# Reading an antibody interface on zebrafish LSM12

The binder covered a surface of strands and loops on the Sm domain of Protein LSM12 homolog B from Danio rerio, where aromatic and aliphatic side chains lay among charged groups and exposed backbone. The binder was an antibody Fv, with heavy and light variable domains. All structures and outcomes here were predicted rather than measured, and real binding may differ.

Target sequence: APGPGEYFSVGSHVSCLTCLGQRLQGEVVAFDYPSKMLTLKCAPSSGKPNLSDVMLVNLAYVSEVDII

Starting binder: VH: QVQLVQSGAEVKKPGASVKVSCKAFGYISTNQPVHWVRQAPGQGLEWVGWIRFDDGKTNYAQKFQGRVTMTRDTSISTAYMELSRLRSDDTAVYYCARVVPGETIRIIWGQGTMVTVSS VL: DIQMTQSPSSVSASVGDRVTIACRASESIIFFLNWYQQRPGKAPQLLIYAADELQSGVPSRFSGSGSGTDFTLTINSLQPEDFATYYCQQHDGGRRTFGGGTKLEIK

Folding the sequences together gives this model.
Amino acid sequence: APGPGEYFSVGSHVSCLTCLGQRLQGEVVAFDYPSKMLTLKCAPSSGKPNLSDVMLVNLAYVSEVDII
Amino acid sequence: QVQLVQSGAEVKKPGASVKVSCKAFGYISTNQPVHWVRQAPGQGLEWVGWIRFDDGKTNYAQKFQGRVTMTRDTSISTAYMELSRLRSDDTAVYYCARVVPGETIRIIWGQGTMVTVSS
Amino acid sequence: DIQMTQSPSSVSASVGDRVTIACRASESIIFFLNWYQQRPGKAPQLLIYAADELQSGVPSRFSGSGSGTDFTLTINSLQPEDFATYYCQQHDGGRRTFGGGTKLEIK
Repeated sequence: APGPGEYFSVGSHVSCLTCLGQRLQGEVVAFDYPSKMLTLKCAPSSGKPNLSDVMLVNLAYVSEVDII
Repeated sequence: QVQLVQSGAEVKKPGASVKVSCKAFGYISTNQPVHWVRQAPGQGLEWVGWIRFDDGKTNYAQKFQGRVTMTRDTSISTAYMELSRLRSDDTAVYYCARVVPGETIRIIWGQGTMVTVSS
Repeated sequence: DIQMTQSPSSVSASVGDRVTIACRASESIIFFLNWYQQRPGKAPQLLIYAADELQSGVPSRFSGSGSGTDFTLTINSLQPEDFATYYCQQHDGGRRTFGGGTKLEIK
């Protein structure tokens, strides 16, 4: 079984549901265990090529997490 | 402000089915699933499953696969749990619970529904 | 499903005591662990989420710690209202599992 941190390995694709009801999906760029912060690279809202939105997600406020 | 209200107590015979309802009042995000948790008299909490309100997707504990069906009616903000082929060890209080939208994690619970299965 | 083992099953303690309750997961759940308090005849209430985050309105004498598989709930300086049953609950992945509970009784 994966150890701590392997769940959020760089390159993994995850889906998170926040306590505000927002579903966030993307590729893991970074995970900081002490702060519980996950950095996701997501499809750009602008649609421009070679651009990605970067989102910081505080996993303390996430009610669901799935590897996709 | 946000409240979950469940249907009343039920008495059933072994082999029957029971359907418990859970109606939400106030502002609740449709993205958050409704969880069902039961507690037999004098025993601990046992997760039964969840239903996602917006798309109706379900996830059941392995123990209840094949006997539980969860549904919802979005027009009246109500979730349902139906348990079939009842046995005496299904006697329990059945709770619904939900994450309430907000800046932090906050969970609200229904008042519980006592289901008694006896011959 | 992930099994949650909670110990002890009961504790007898006095007002003012420090109590520690343990919860162990059968596989790593990182910090996806909640603690609930349940008073007799009532639905459970969330105390701690994400292993160590206090729910709004919960007194600071409650604290949570641990990660991976081993978690602890600590209650410093017990008060009369703290005599209840405590449950841990994991939420890693799609399914949930509760610990067996710890009943905290007045000595």

Numbering runs sequentially along each chain, and binder residues are marked heavy or light. At the start, the heavy chain lay against target L17 to R23 and Y61 to E64, while the light chain covered target Y7, F8, F31, Y33, K36 and much of L59 to V65. Each design was made from, and compared with, the baseline, meaning the best binder up to that point.

## Design 1

Light G93N replaced a CDR-L3 glycine that only grazed target Y7, V65 and D66. With it, the binder likely ranked slightly above the start, and it became the baseline. Light N93 formed hydrogen bonds to the backbone of target V65 and I67, and light G94 also bonded to target V65. Giving up a flexible glycine may have steadied the loop against this strand.

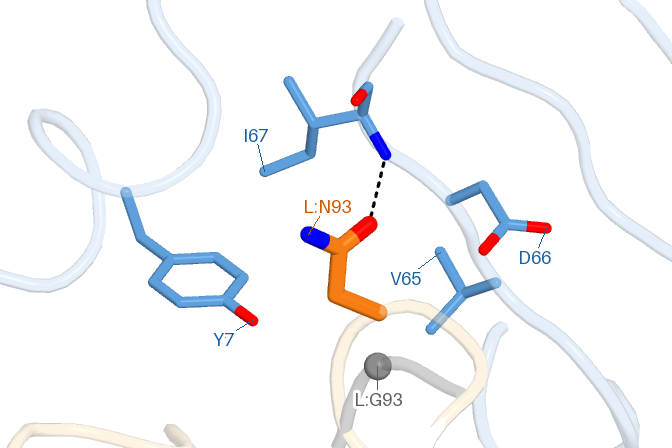
Light G93N beside target Y7, V65, D66 and I67, with the old side chain gray, the new one orange and target residues blue. Dashes in these pictures mark polar contacts in a single prediction; the text follows the consensus of the predictions, so the two can differ.

## Design 2

Light F31Y added a hydroxyl to a CDR-L1 ring nestled among target F31, Y33, K36 and L59. The predicted call was that binding went down, so the baseline stood. The tyrosine traded packing against target Y33 for a hydrogen bond to its backbone, and light S67 lost its own bond to that residue. This largely nonpolar patch probably suited a plain ring better.

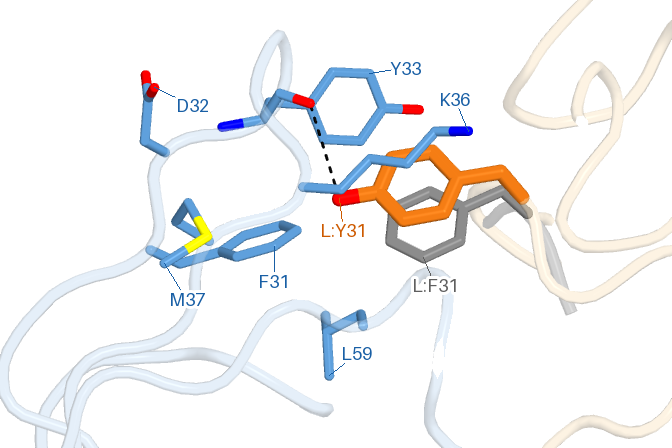
Light F31Y among target F31, Y33, K36 and L59.

## Design 3

Heavy R52D/light Y49L changed a CDR-H2 arginine near the similarly charged target R23, and a framework tyrosine resting on target A60 and Y61. So altered, the binder was predicted to bind about as before, and neither replacement was kept. The aspartate formed a salt bridge with target R23, while the leucine held only target Y61. Either both effects were small or they cancelled.

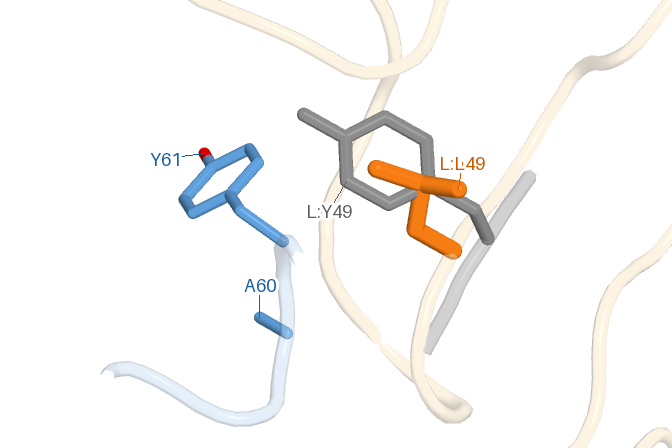
Light Y49L beside target A60 and Y61.

## Design 4

Heavy T104L/light R96S replaced a CDR-H3 threonine lying against target Y61 and a CDR-L3 arginine that bonded to the target S63 backbone and paired with target E64. Introducing them gave looser predicted binding, and both were dropped. The leucine only brushed target C19 and Y61, and the serine made no lasting contact. Losing the arginine's reach was a plausible cause, although the pair did not isolate it.

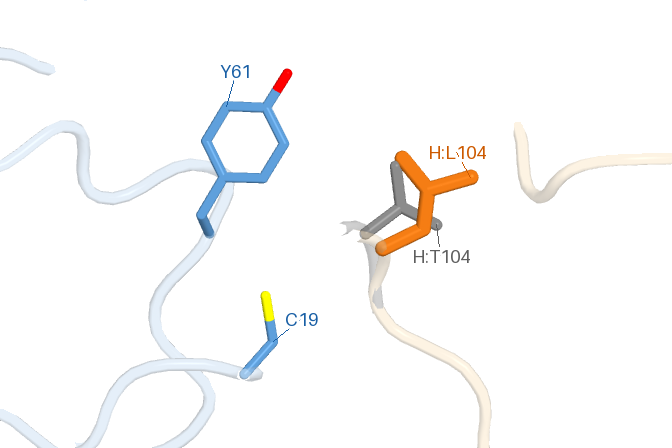
Heavy T104L near target C19 and Y61.

## Design 5

Light N93H exchanged the asparagine bonded to the backbone of target V65 and I67. The computed verdict was steady binding, and the asparagine stayed. Histidine gave up those bonds and leaned on target Y7 instead. The new packing may have compensated, or having a residue less flexible than glycine may have mattered more than any particular bond.

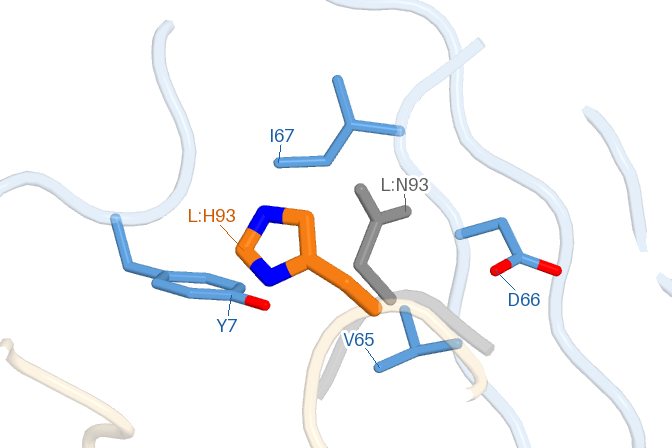
Light N93H with target Y7, V65, D66 and I67.

## Design 6

Heavy E103P/light D92F removed a CDR-H3 glutamate that skimmed target C19, L20 and Y61, and a CDR-L3 aspartate hydrogen-bonded to target Y7. The sequence containing both was predicted to bind more tightly and became the baseline. The phenylalanine settled against target V65 and I67, while the proline remained peripheral. Covering those hydrophobic side chains could explain the gain, but so could a stiffer heavy loop, and neither replacement was tried alone.

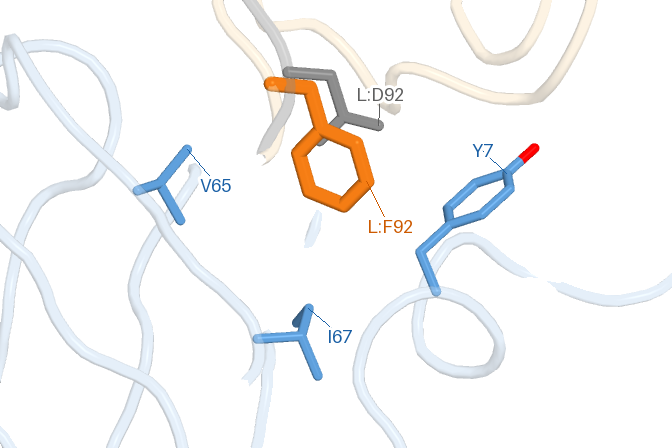
Light D92F beside target Y7, V65 and I67.

## Design 7

Light I29V/E53D shortened a CDR-L1 residue with no persistent target contact and a CDR-L2 glutamate that paired with target K36 and touched target A60. This binder likely ranked alongside the baseline and was not adopted. The aspartate lost target A60 but preserved the salt bridge, suggesting that side-chain length mattered little while the charge remained.

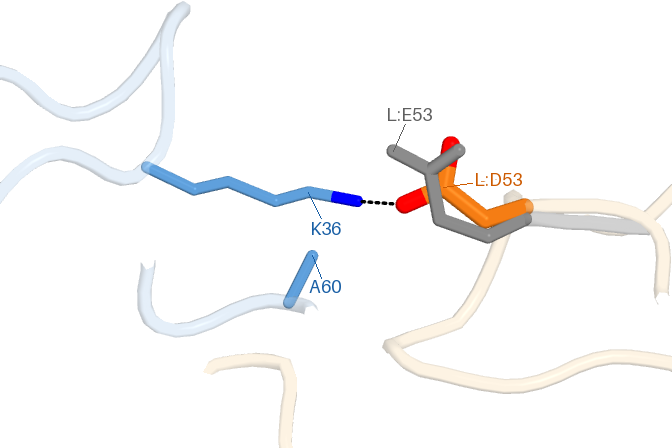
Light E53D with target K36 and A60.

## Design 8

Heavy N31V/P103I replaced a CDR-H1 asparagine that touched target G21 and bonded to its backbone, along with the proline skimming target C19, L20 and Y61. Predicted binding came out flat, leaving the baseline in place. Valine lost that bond but lay against target L17 and G21 and made a backbone hydrogen bond to target R23, perhaps an even trade. The isoleucine stayed peripheral.

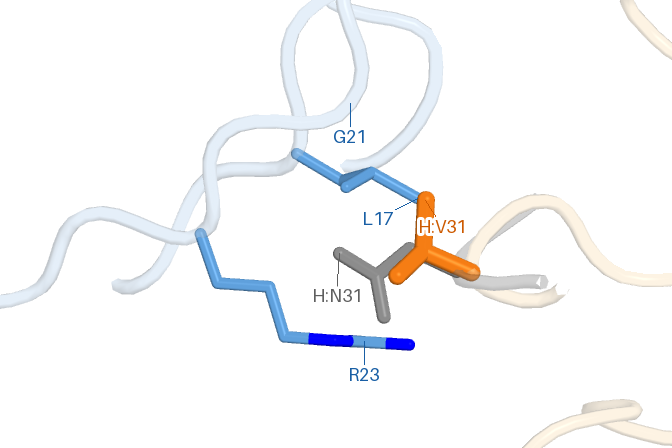
Heavy N31V near target L17, G21 and R23.

## Design 9

Heavy S29Y/T104V changed a CDR-H1 serine without a stable target contact and the threonine on target Y61. The resulting binder was expected to bind much as before and was set aside. The tyrosine just reached target L20, and the valine grazed target C19 and Y61. Neither added much contact, and the threonine's packing appeared dispensable in this pairing.

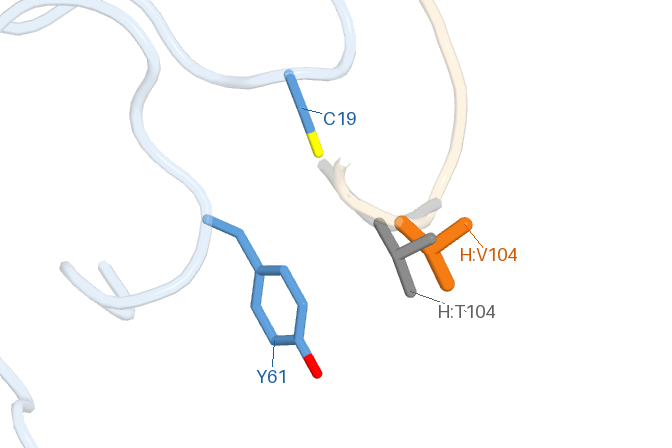
Heavy T104V beside target C19 and Y61.

## Design 10

Heavy T104L/light F31Q replaced the same threonine on target Y61 and the ring among target F31, Y33, K36 and L59. Introducing the pair loosened modelled binding, so the baseline held. Leucine maintained contact with target Y61, but glutamine lost target F31 and L59. Together with light F31Y, this pointed to a preference for a nonpolar ring, although the leucine could have shared the blame.

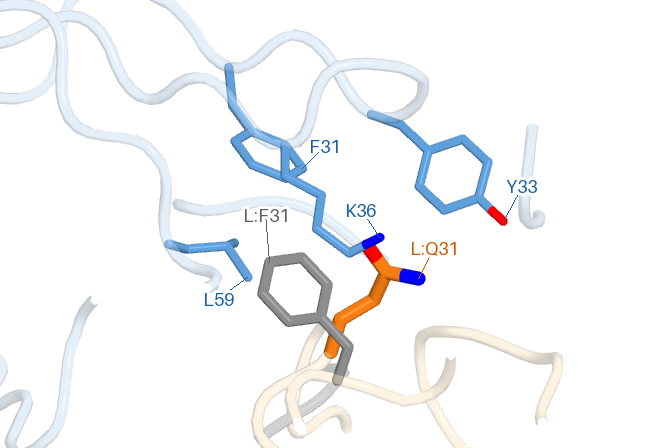
Light F31Q among target F31, Y33, K36 and L59.

## Design 11

Heavy P101Y/light R96N exchanged a CDR-H3 proline in faint contact with target C19 and the arginine bonded to the target S63 backbone. The computed verdict was greatly worsened binding, and both were discarded. Tyrosine pressed against target C19, Y61 and S63, but asparagine found no steady partner, and heavy Q32, P33 and G102 lost contacts. The large ring may have displaced its neighbours, an effect that could not be separated from losing the arginine.

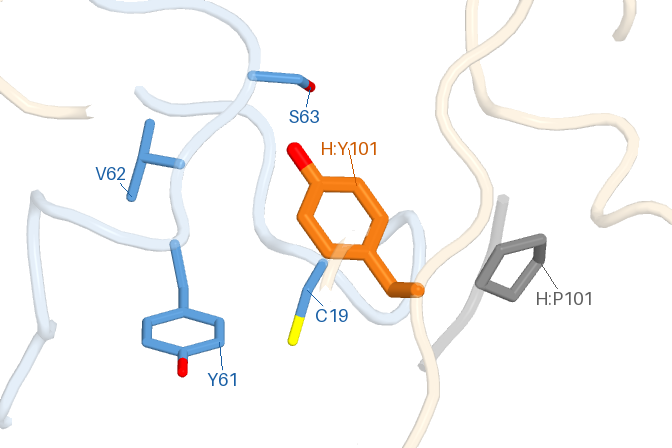
Heavy P101Y with target C19, Y61, V62 and S63, the old binder laid onto the new pose.

## Design 12

Heavy G102S added a small side chain to a CDR-H3 glycine that shared a backbone hydrogen bond with target C19. This sequence bound with about unchanged predicted tightness, and glycine was retained. Serine lost the bond and only brushed target C19 and L20, so that bond alone seemed to contribute little.

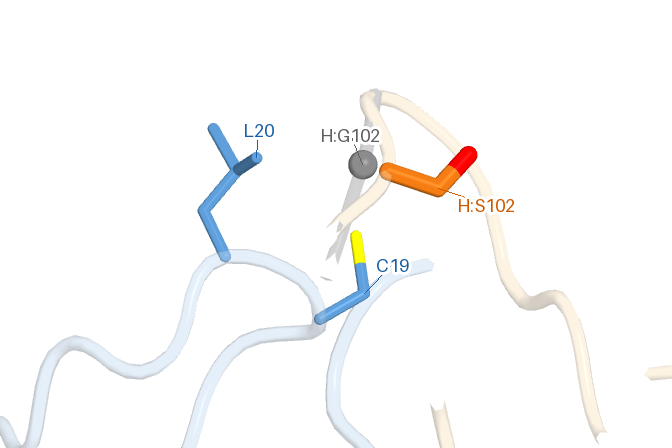
Heavy G102S near target C19 and L20.

## Design 13

Heavy I105Q replaced a CDR-H3 isoleucine seated against target C19, Y61 and S63. With glutamine, the binder likely ranked below the baseline, which was kept. The new residue still touched target C19 and bonded to the backbone of target A60 and V62. Those bonds probably failed to repay the lost packing and the cost of taking an amide out of water.

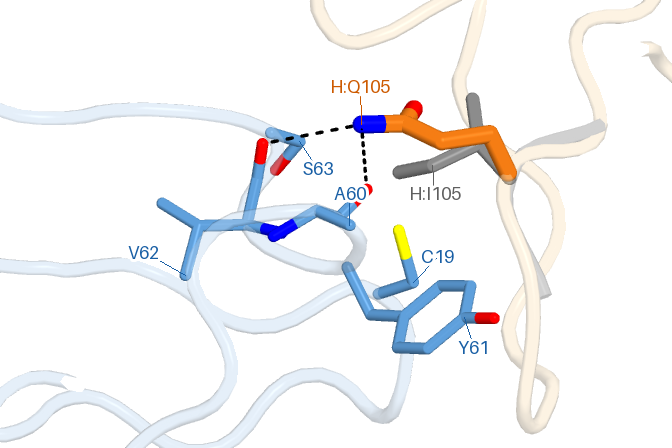
Heavy I105Q among target C19, A60, Y61, V62 and S63.

## Design 14

Light Y49I changed the framework tyrosine resting on target A60 and Y61. The predicted call was that binding went up slightly, making this the baseline. Isoleucine kept contact with target Y61, and heavy I105 now also reached target V62. A smaller side chain may have let the interface settle, though the contacts did not clearly explain why leucine, paired with heavy R52D, had brought no gain.

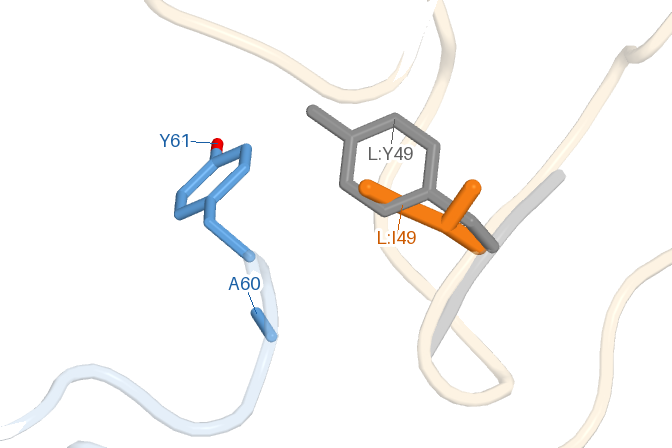
Light Y49I beside target A60 and Y61.

## Design 15

Heavy I105Q was applied to the new baseline, where the isoleucine touched target C19, Y61, V62 and S63. The binder was now predicted to bind less readily, and isoleucine stayed. Glutamine held only target C19, without its earlier backbone bonds. A loss in both backgrounds strengthened the case for hydrophobic packing here.

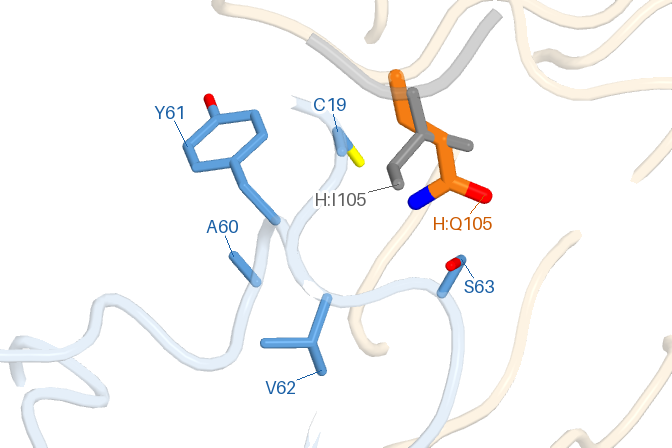
Heavy I105Q with target C19, A60, Y61, V62 and S63.

## Design 16

Heavy G102I put a branched side chain on the glycine bonded to the target C19 backbone. Introducing it gave far looser predicted binding, and it was dropped. Isoleucine met target L20, but the backbone bond vanished, as did those from heavy N31 to target G21 and heavy Q32 to target T18. Since serine had been tolerated, the likely problem was bulk that disturbed the neighbouring loop.

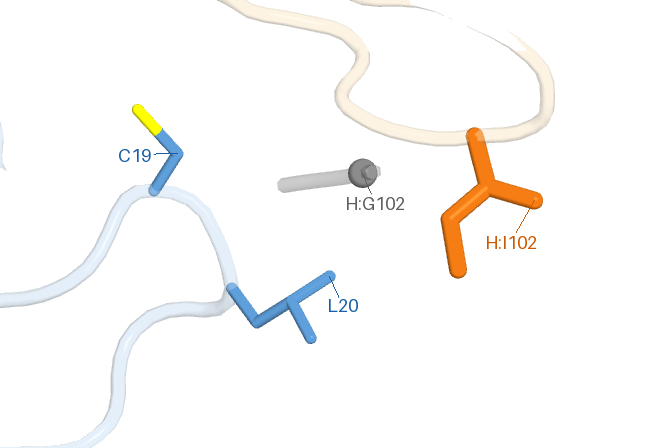
Heavy G102I near target C19 and L20.

## Design 17

Heavy I105V trimmed one carbon from the isoleucine touching target C19, Y61, V62 and S63. The modelled verdict was worsened binding, so the baseline remained. Valine reached only target Y61. Being hydrophobic was apparently insufficient, because the side chain also had to span the site.

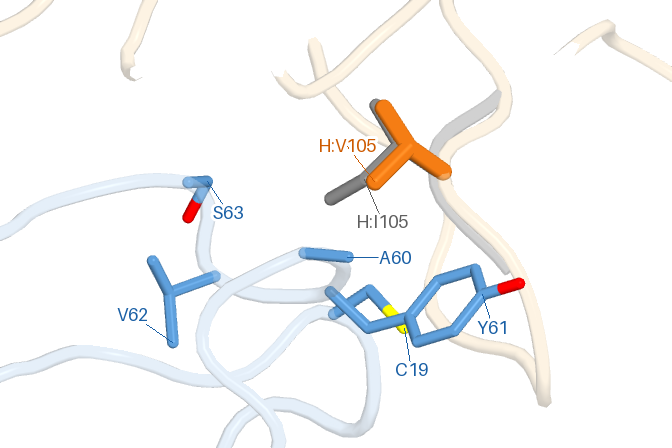
Heavy I105V among target C19, A60, Y61, V62 and S63.

## Design 18

Light A50D replaced a CDR-L2 alanine tucked against target K36 and A60, with a backbone hydrogen bond to the lysine. The sequence containing it was predicted to bind far more loosely and was not kept. Aspartate preserved the bond but lost the packing and formed no salt bridge, while light I49 lost target Y61. The space was probably too tight for a carboxylate, even beside a positive charge.

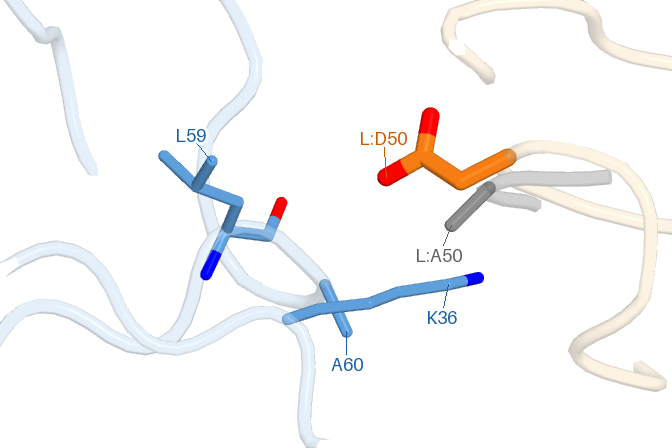
Light A50D beside target K36, L59 and A60.

## The best binder

Design 14 was the best overall, carrying heavy E103P and light Y49I/D92F/G93N. It was predicted to bind far better than the start, with moderate confidence in the modelled interface.

Final binder: VH: QVQLVQSGAEVKKPGASVKVSCKAFGYISTNQPVHWVRQAPGQGLEWVGWIRFDDGKTNYAQKFQGRVTMTRDTSISTAYMELSRLRSDDTAVYYCARVVPGPTIRIIWGQGTMVTVSS VL: DIQMTQSPSSVSASVGDRVTIACRASESIIFFLNWYQQRPGKAPQLLIIAADELQSGVPSRFSGSGSGTDFTLTINSLQPEDFATYYCQQHFNGRRTFGGGTKLEIK

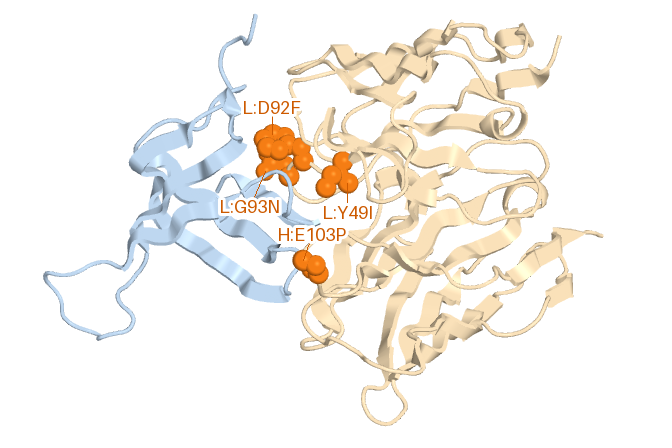
The whole final complex, with the target pale blue, the binder pale orange and side chains that differ from the start as orange spheres.

## What this target wants

The predictions favored well-fitted nonpolar side chains at the main packing sites: phenylalanine at light 31, among target F31, Y33, K36 and L59, and isoleucine at heavy 105, between target C19 and Y61 to S63. Along target V65 to I67, they favored asparagine at light 93, with histidine comparable, and phenylalanine at light 92, although that gain came jointly with heavy E103P. Isoleucine at light 49 added a little beside target Y61.

The predictions also favored small residues at light 50 and heavy 102, namely alanine at the former and glycine or serine at the latter. Light R96 and heavy P101 looked worth preserving, though they were changed only in paired replacements. Either acidic residue served at light 53 opposite target K36, and heavy 29, 31 and 103 tolerated the alternatives tried.

The changes to avoid were added polarity at light 31 or heavy 105, a shorter side chain at heavy 105, bulk at heavy 102 and a carboxylate at light 50. At the main packing sites, new hydrogen bonds did not make up for lost nonpolar contact in predicted binding.